# Antibody Fv variants against a Bacillota PTS EIIB type-1 domain-containing protein

Target sequence: MAYKELARKIVENVGGKENVRSVVHCITRLRFKLKDEGKANTEVLKNMDGVVTVMKSGGQYQVVIGNHVPDVFEAVVKEGGFETSTSQSPEDDSNDSDQSLLSRAIDTI

Starting Fv (VH and VL, each numbered sequentially): VH: QVQLVQSGAEVKKPGASVKVSCKAFGYTSDIHLIHWVRQAPGQGLEWVGWIFILDGTTKYAQKFQGRVTMTRDTSISTAYMELSRLRSDDTAVYYCAREDLITDVLGLDVWGQGTMVTVSS VL: DIQMTQSPSSVSASVGDRVTIACRASQDIEKYLNWYQQRPGKAPQLLIYAATNLQSGVPSRFSGSGSGTDFTLTINSLQPEDFATYYCQQDGLRLLTFGGGTKLEIK

Predicted starting complex, target first:
């Protein structure tokens, strides 16, 4: 897996797998919901090879990868042991899965 | 249709700096990279670095770290590359090129026409 | 650093020929390999992205193949406008490197 080491570093620097509530991706970004954003090492992530930048938007901690993101996401899920299916999260805010899907469609267009 | 237009040729002396501009036309979003790629006469392509237009984040090839600065002015859709402490082996055509981060198309899909920078005593 | 080794450095061919150009990465880059065409005096143009996908407007006589470390650009039924220099380029970790180029000349 070409992205195993990048994925390990990303999980570590978002505060470890225990700090991750959920992770999804759009066309170019990993979208984390973190328990405590203060545990994330934003400057380390911004300087990481394979990362474009970090953005905080819509209650999400977004790691911008580019169009490599499907392969990076797969590696991140494997490294953190995360579930890929989160269709009904009881603690999600009003802008959860539906707005995430719409945001991805708008970004594509 | 997206188009990149670069500033004109420059002649510089060793030790000087040069700042090349790259103006974008037909942009729909700031969610893209502008890469700078140079080509010495008769030689291949060499990546210099990129700038993310939305927030100004940069990444430079290690060879140029400490001598290159990439900036942008989103109000006029223009990216810049400044190279300092010029040497004769910096003589090259400097290209800007776009990588779109909205679609699943990879690579540098739009290129500027190039800017010749000549460094001679 | 991911090094890209491109071969041959030059090739002479005739109109109608089939030409194959190779590109090797020093480590696994999965599919994140692009090909560019550069005509004399012009900027490069994207031909193929992610190893196999033709950019819009590129004729179907161009094709790309490979994954991991070994990649190939193939031009079937060479046309006069195809005489140019071809570059591969990797983008596995947002630090781009180009191959040394392959100059395709008319025989």
């Amino acid at each position: 897996m070409a992205y195993k080491e990048l994925a390990r570093k990303i999980v570590e620097n978002v505060g470890g797998k225990e700090n991750v509530r959920s992770v999804v991706h759009c066309i170019t970004r990993l979208r984390f919901k973190l328990k405590d954003e203060g545990k994330a090492n934003t400057e380390v992530l911004k300087n990481m090879d394979g990362v474009v930048t970090v953005m905080k938007s819509g209650g999400q901690y977004q790691v911008v990868i580019g169009n490599h993101v499907p392969d990076v996401f797969e590696a991140v899920v494997k490294e953190g042991g995360f579930e890929t299916s989160t269709s009904q999260s009881p603690e999600d805010d009003s802008n959860d899965s539906d707005q995430s899907l719409l945001s991805r469609a708008i970004d594509t267009i | 249709q997206v188009q990149l237009v670069q500033s004109g040729a420059e002649v510089k002396k060793p030790g000087a700096s040069v700042k090349v501009s790259c103006k974008a036309f037909g942009y729909t979003s700031d969610i893209h990279l502008i890469h700078w790629v140079r080509q010495a006469p008769g030689q291949g392509l060499e990546w210099v670095g990129w700038i993310f237009i939305l927030d100004g984040t940069t990444k430079y090839a290690q060879k140029f770290q400490g001598r290159v600065t990439m900036t942008r002015d989103t109000s006029i859709s223009t990216a810049y590359m400044e190279l300092s402490r010029l040497r004769s082996d910096d003589t090259a055509v400097y290209y800007c090129a776009r990588e779109d981060l909205i679609t699943d198309v990879l690579g540098l899909d739009v290129w500027g026409q190039g800017t010749m920078v000549t460094v001679s005593s | 650093d991911i090094q890209m080794t491109q071969s041959p450095s030059s090739v002479s061919a005739s109109v109608g020929d089939r030409v194959t150009i190779a590109c090797r990465a020093s480590q696994d880059i999965e599919k994140y390999l692009n090909w560019y065409q550069q005509r004399p005096g012009k900027a490069p143009q994207l031909l193929i992205y992610a190893a196999t996908n033709l950019q819009s407007g590129v004729p179907s006589r161009f094709s790309g193949s490979g994954s991991g470390t070994d990649f190939t650009l193939t031009i079937n039924s060479l046309q006069p406008e195809d005489f140019a220099t071809y570059y591969c380029q990797q983008d596995g970790l947002r630090l781009l490197t180009f191959g040394g180029g392959t100059k395709l000349e008319i025989k």

All structures and binding effects described here were predicted by a model, not measured in experiments.

1. The first variant made the swaps VL Glu30Asn/Asp91Tyr, with the starting Fv as the template. Glu30 had touched target Ala2 and Tyr3, near the like-charged Asp71, and the Asp91 backbone had hydrogen-bonded to target His68. The variant ranked worse and was dropped. Asn30 bonded to target Asp71 and Tyr91 lay against His68, which perhaps did not repay the lost contacts.

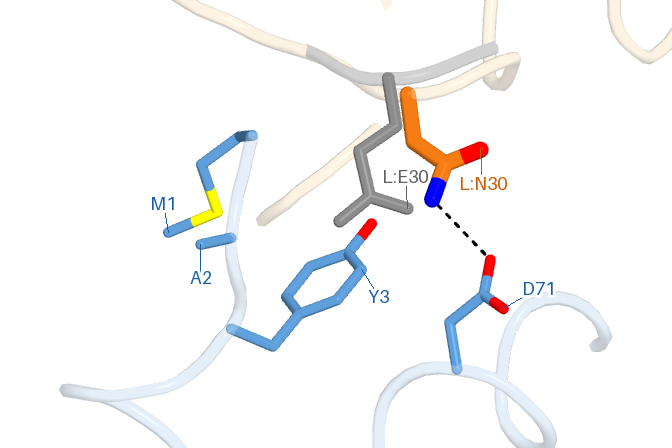
VL Glu30Asn, with the old side chain in gray, the new one in orange, and target Met1, Ala2, Tyr3 and Asp71 in blue. Only one of the repeated predictions is pictured each time, with dashes for its possible hydrogen bonds; some don't hold up in repeat predictions, and the text doesn't count them.

2. VH Leu106Asn/VL Leu93Arg replaced two leucines, the first resting on target Asn67 and the second on Tyr3, Asp49 and Gly50. The predicted effect was negative, and the template stayed. Asn106 still met target Asn67, while Arg93 bonded to the Ala2 and Gly50 backbones but lost the leucine's packing, a possible cause.

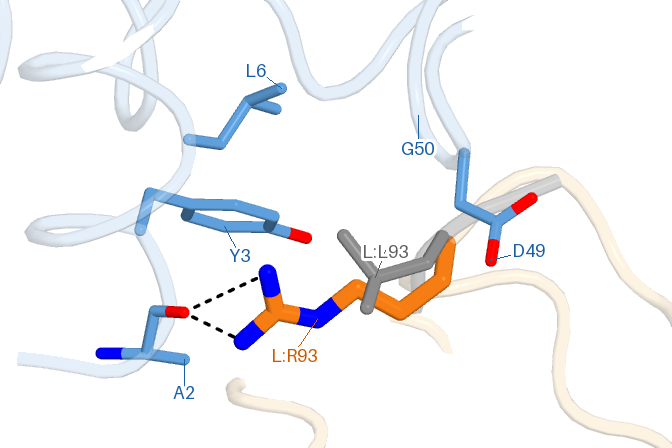
VL Leu93Arg with target Ala2, Tyr3, Leu6, Asp49 and Gly50.

3. Before VH Ile102Asn/VL Gly92Leu, Ile102 had only grazed target Ile27 and Thr108, and the Gly92 backbone had bonded to target Tyr3. The modelled interface improved, making this the template. Leu92 kept that bond and added packing against target Ala2 and Tyr3, while Asn102 remained peripheral. Extra packing or a less flexible CDR-L3 may have helped, though neither swap was tested alone.

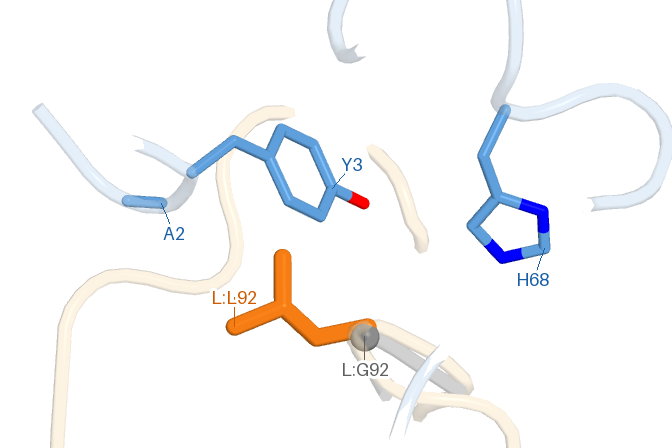
VL Gly92Leu with target Ala2, Tyr3 and His68.

4. VH Leu101Lys/VL Arg94Leu changed a leucine that had touched target Thr28 and an arginine that had lain against target Gly50 and His68, hydrogen-bonding to the latter. This variant ranked far worse and was discarded. Lys101 met target Gly66 instead, and Leu94 lay along Gly50, Val51 and Val52. Placing a charge at a packing position and removing a polar partner could both have been costly.

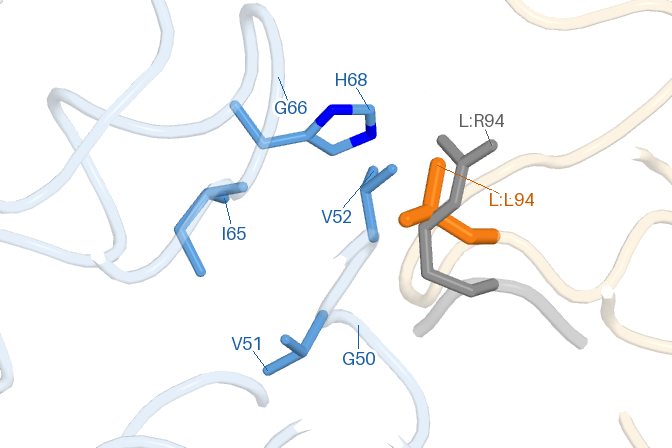
VL Arg94Leu with target Gly50, Val51, Val52 and His68.

5. VL Glu30Trp/Asp91Tyr returned to the residues contacting target Ala2 and His68, respectively. The modelled interface deteriorated sharply, and neither swap was kept. Trp30 covered target Met1 and Ala2, but Tyr91 found no stable partner and VL Arg94 left His68. The two bulky rings may have disturbed how CDR-L3 sat.

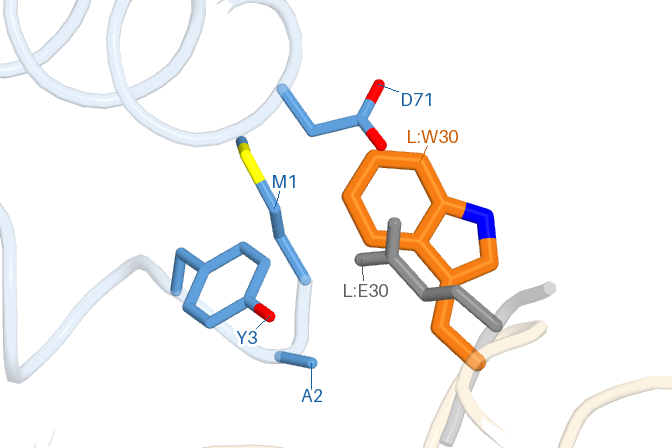
VL Glu30Trp with target Met1, Ala2, Tyr3 and Asp71.

6. VH Leu54Gly/VL Leu92Pro replaced one leucine lying on target Met55 and another on target Ala2 and Tyr3. The ranking was essentially unchanged, so the template stayed. Gly54 made no lasting contact and Pro92 only brushed the target. New contacts elsewhere, including a salt bridge from VH Asp55 to target Lys46, may have compensated, as may proline's rigidity.

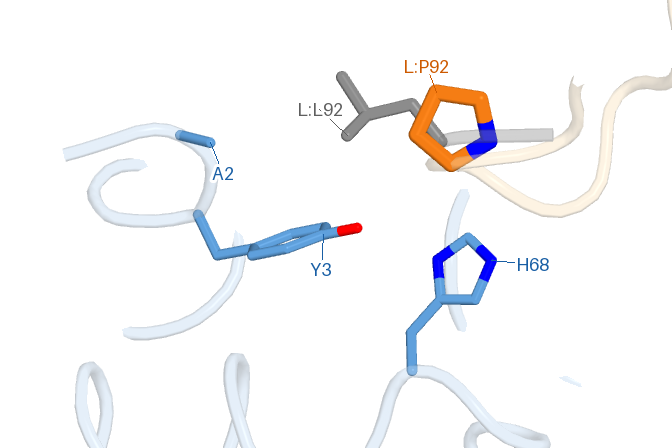
VL Leu92Pro with target Ala2, Tyr3 and His68.

7. VH Ile31Tyr/Glu99Gln altered two residues that had lacked stable target contacts. The predicted effect was positive, and both swaps entered the template. Tyr31 hydrogen-bonded to target Thr28 and Arg29 and packed against Thr28 and Leu102, whereas Gln99 remained unengaged. The ring's longer reach was the likelier explanation, although an indirect contribution from Gln99 remained possible.

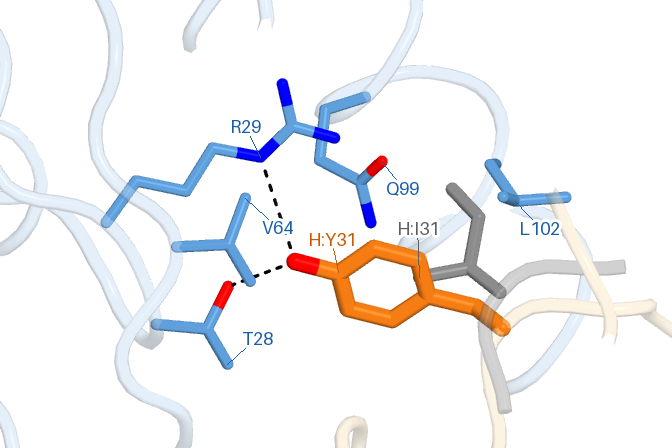
VH Ile31Tyr with target Thr28, Arg29, Val64 and Leu102.

8. In VH Thr103Val/Leu106Ile, both original residues had contacted target Asn67, Thr103 through its backbone and Leu106 by packing. The variant ranked about level with the template and was not adopted. Val103 preserved the backbone bond, which presumably needed no hydroxyl, and Ile106 only skimmed target His68.

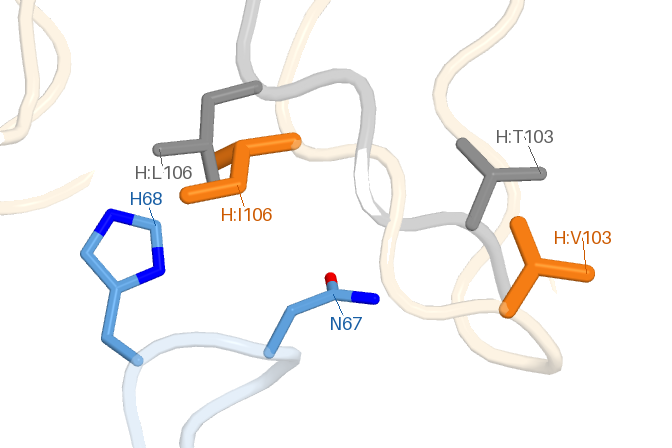
VH Thr103Val/Leu106Ile with target Asn67 and His68.

9. Neither residue replaced in VH His32Ala/Asp100Glu had touched the target consistently. The variant ranked better and became the template. The backbones of Glu100 and VH Leu101 now bonded to target Asn67, and Leu101 also met Gly66, while Ala32 had no steady partner. These gains suggested a better-seated CDR-H3. VL Arg94 lost its bond to target His68, so that bond appeared dispensable.

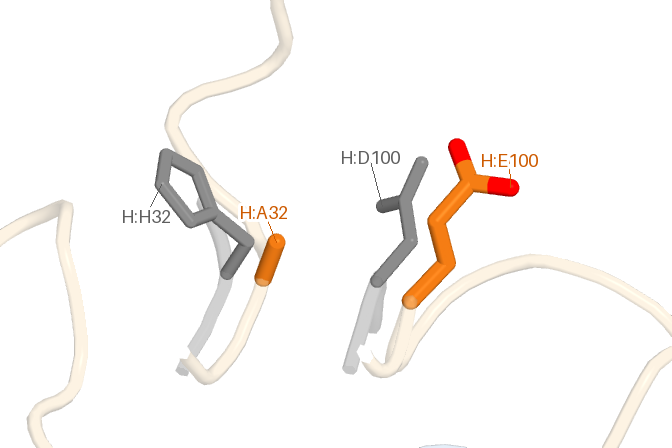
VH His32Ala/Asp100Glu, with no target residue near enough to be drawn.

10. VH Trp50Met/Lys59Ser replaced a ring resting on target Val52 and a lysine that had bonded to the target Asn47 backbone and formed a salt bridge with Asp49. The predicted effect was strongly negative, and the template was retained. Neither new residue engaged the target, and VH Glu100 and Leu101 lost their bonds to Asn67. One or both original side chains probably anchored this region.

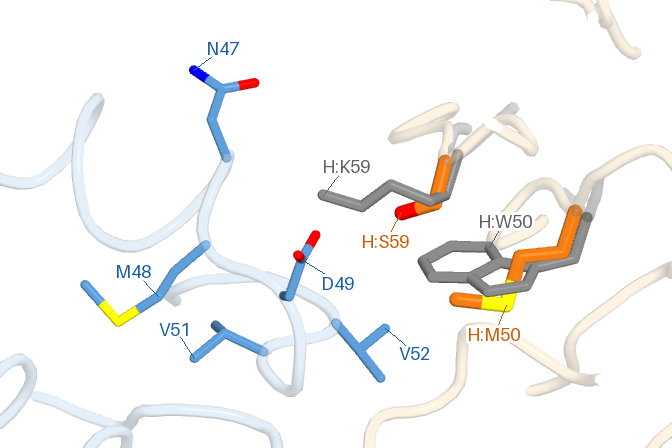
VH Trp50Met/Lys59Ser with target Asn47, Asp49 and Val52.

11. Before VL Asp28Ser/Asp91Glu, Asp28 had leaned on target Ala2, and Asp91 had met target His68 through packing and a backbone bond. The modelled interface deteriorated, so the swaps were dropped. Ser28 scarcely reached Ala2. Glu91 still engaged His68, but VH Glu100 and Leu106 lost contacts with target Asn67, suggesting that the longer acid may have shifted the neighboring loop.

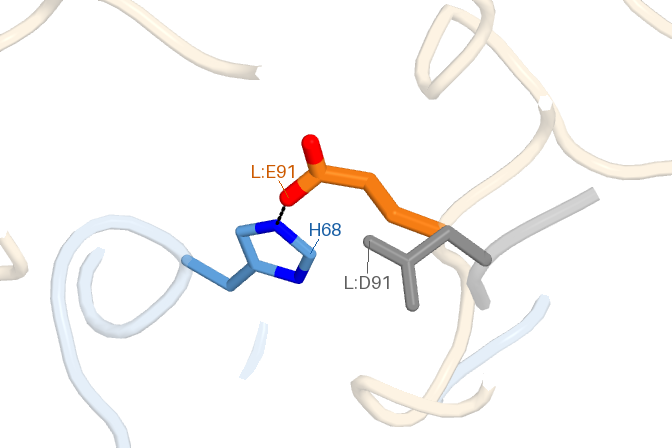
VL Asp91Glu with target His68.

12. VH Leu106Gly/VL Arg94Asn shortened two residues that had contacted target Asn67; Arg94 had also touched His68 and bonded to the Ile65 backbone. The variant ranked worse and was set aside. Asn94 kept only the Ile65 bond, and Gly106 hardly reached Asn67. The smaller residues probably covered this target loop less well.

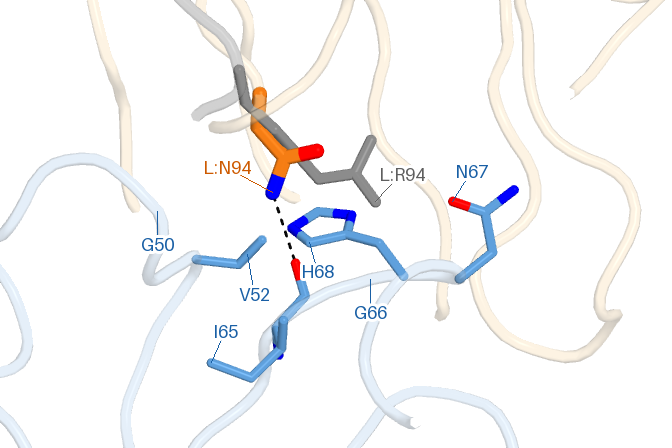
VL Arg94Asn with target Ile65, Gly66, Asn67 and His68.

13. VL Asp91Arg/Leu95Gln exchanged the aspartate beside target His68 and the leucine against target Asp49. It ranked far worse, leaving the template in place. The model could not place this Fv reliably, so no contacts explained the result. The charge reversal at VL 91 was a plausible cause, since earlier swaps there had also accompanied declines.

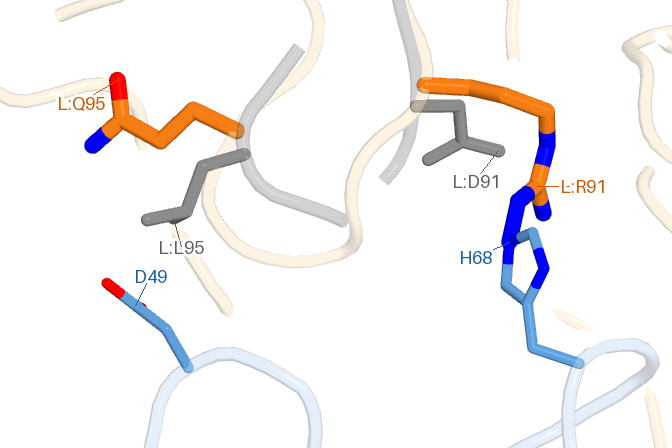
VL Asp91Arg/Leu95Gln with target Asp49 and His68.

14. In VH Tyr31Phe/VL Glu30Ser, the tyrosine had touched target Thr28 and Asn95 and bonded to Arg29, while the glutamate had contacted target Ala2 near Asp71. The predicted effect was neutral, and the template stayed. Phe31 packed against target Thr28, Arg29 and Val64, suggesting that the ring mattered more than its hydroxyl. Ser30 gave up most contact with Ala2, perhaps offset by reduced repulsion from Asp71.

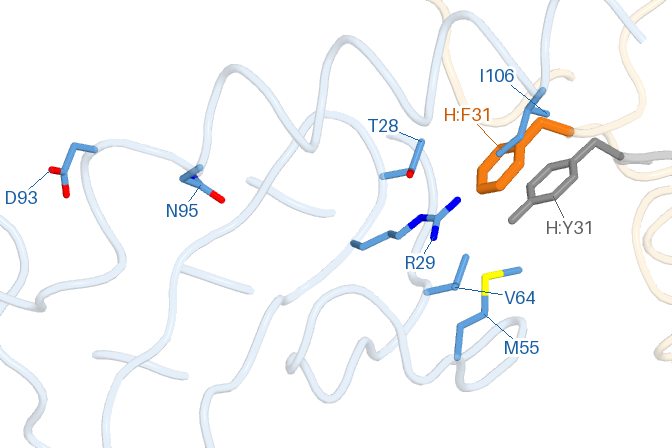
VH Tyr31Phe with target Thr28, Arg29, Val64 and Asn95.

15. VH Asp55Gln/VL Leu95Arg replaced an aspartate hydrogen-bonded to target Thr53 and the leucine on target Asp49. The modelled interface neither improved nor deteriorated appreciably, and the swaps were not kept. Gln55 moved onto target Met55, and Arg95 added a salt bridge with Asp49. These gains may have balanced the loss at Thr53.

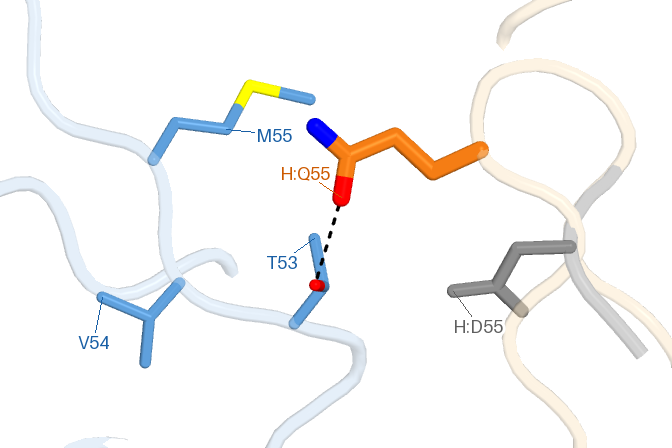
VH Asp55Gln with target Thr53, Val54 and Met55.

Variant 9 was the best overall, carrying VH Ile31Tyr/His32Ala/Glu99Gln/Asp100Glu/Ile102Asn and VL Gly92Leu. It ranked far better than the starting Fv, and its interface was predicted with confidence.

Final Fv: VH: QVQLVQSGAEVKKPGASVKVSCKAFGYTSDYALIHWVRQAPGQGLEWVGWIFILDGTTKYAQKFQGRVTMTRDTSISTAYMELSRLRSDDTAVYYCARQELNTDVLGLDVWGQGTMVTVSS VL: DIQMTQSPSSVSASVGDRVTIACRASQDIEKYLNWYQQRPGKAPQLLIYAATNLQSGVPSRFSGSGSGTDFTLTINSLQPEDFATYYCQQDLLRLLTFGGGTKLEIK

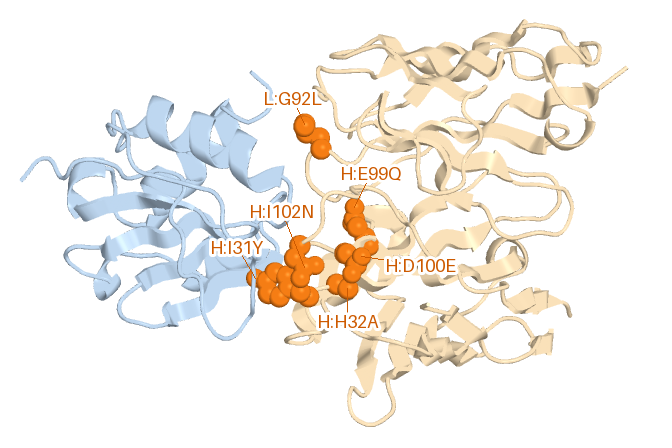
The final complex, with the target in pale blue, the Fv in pale orange and the side chains that differ from the start as orange spheres.

Because all swaps came in pairs, preferences at single positions were inferred. In VH, the predictions favored an aromatic ring at 31 against target Thr28 and Arg29, Trp50 on target Val52, and a positive Lys59 beside target Asp49. They also favored a CDR-H3 that offered backbone hydrogen bonds to target Asn67, with aliphatic side chains at VH 101 and 106.

In VL, the predictions favored Asp91 beside target His68, leucine or possibly proline over glycine at 92, Leu93 against target Tyr3 and Gly50, and a long, polar Arg94 reaching target Ile65 to His68. Some variation appeared tolerable at VH 54, 55 and 103 and at VL 30 and 95. The changes to avoid were enlarging VL Asp91, shortening VL Arg94, putting a positive charge at VH 101 or VL 93, and removing VH Trp50 and Lys59 together.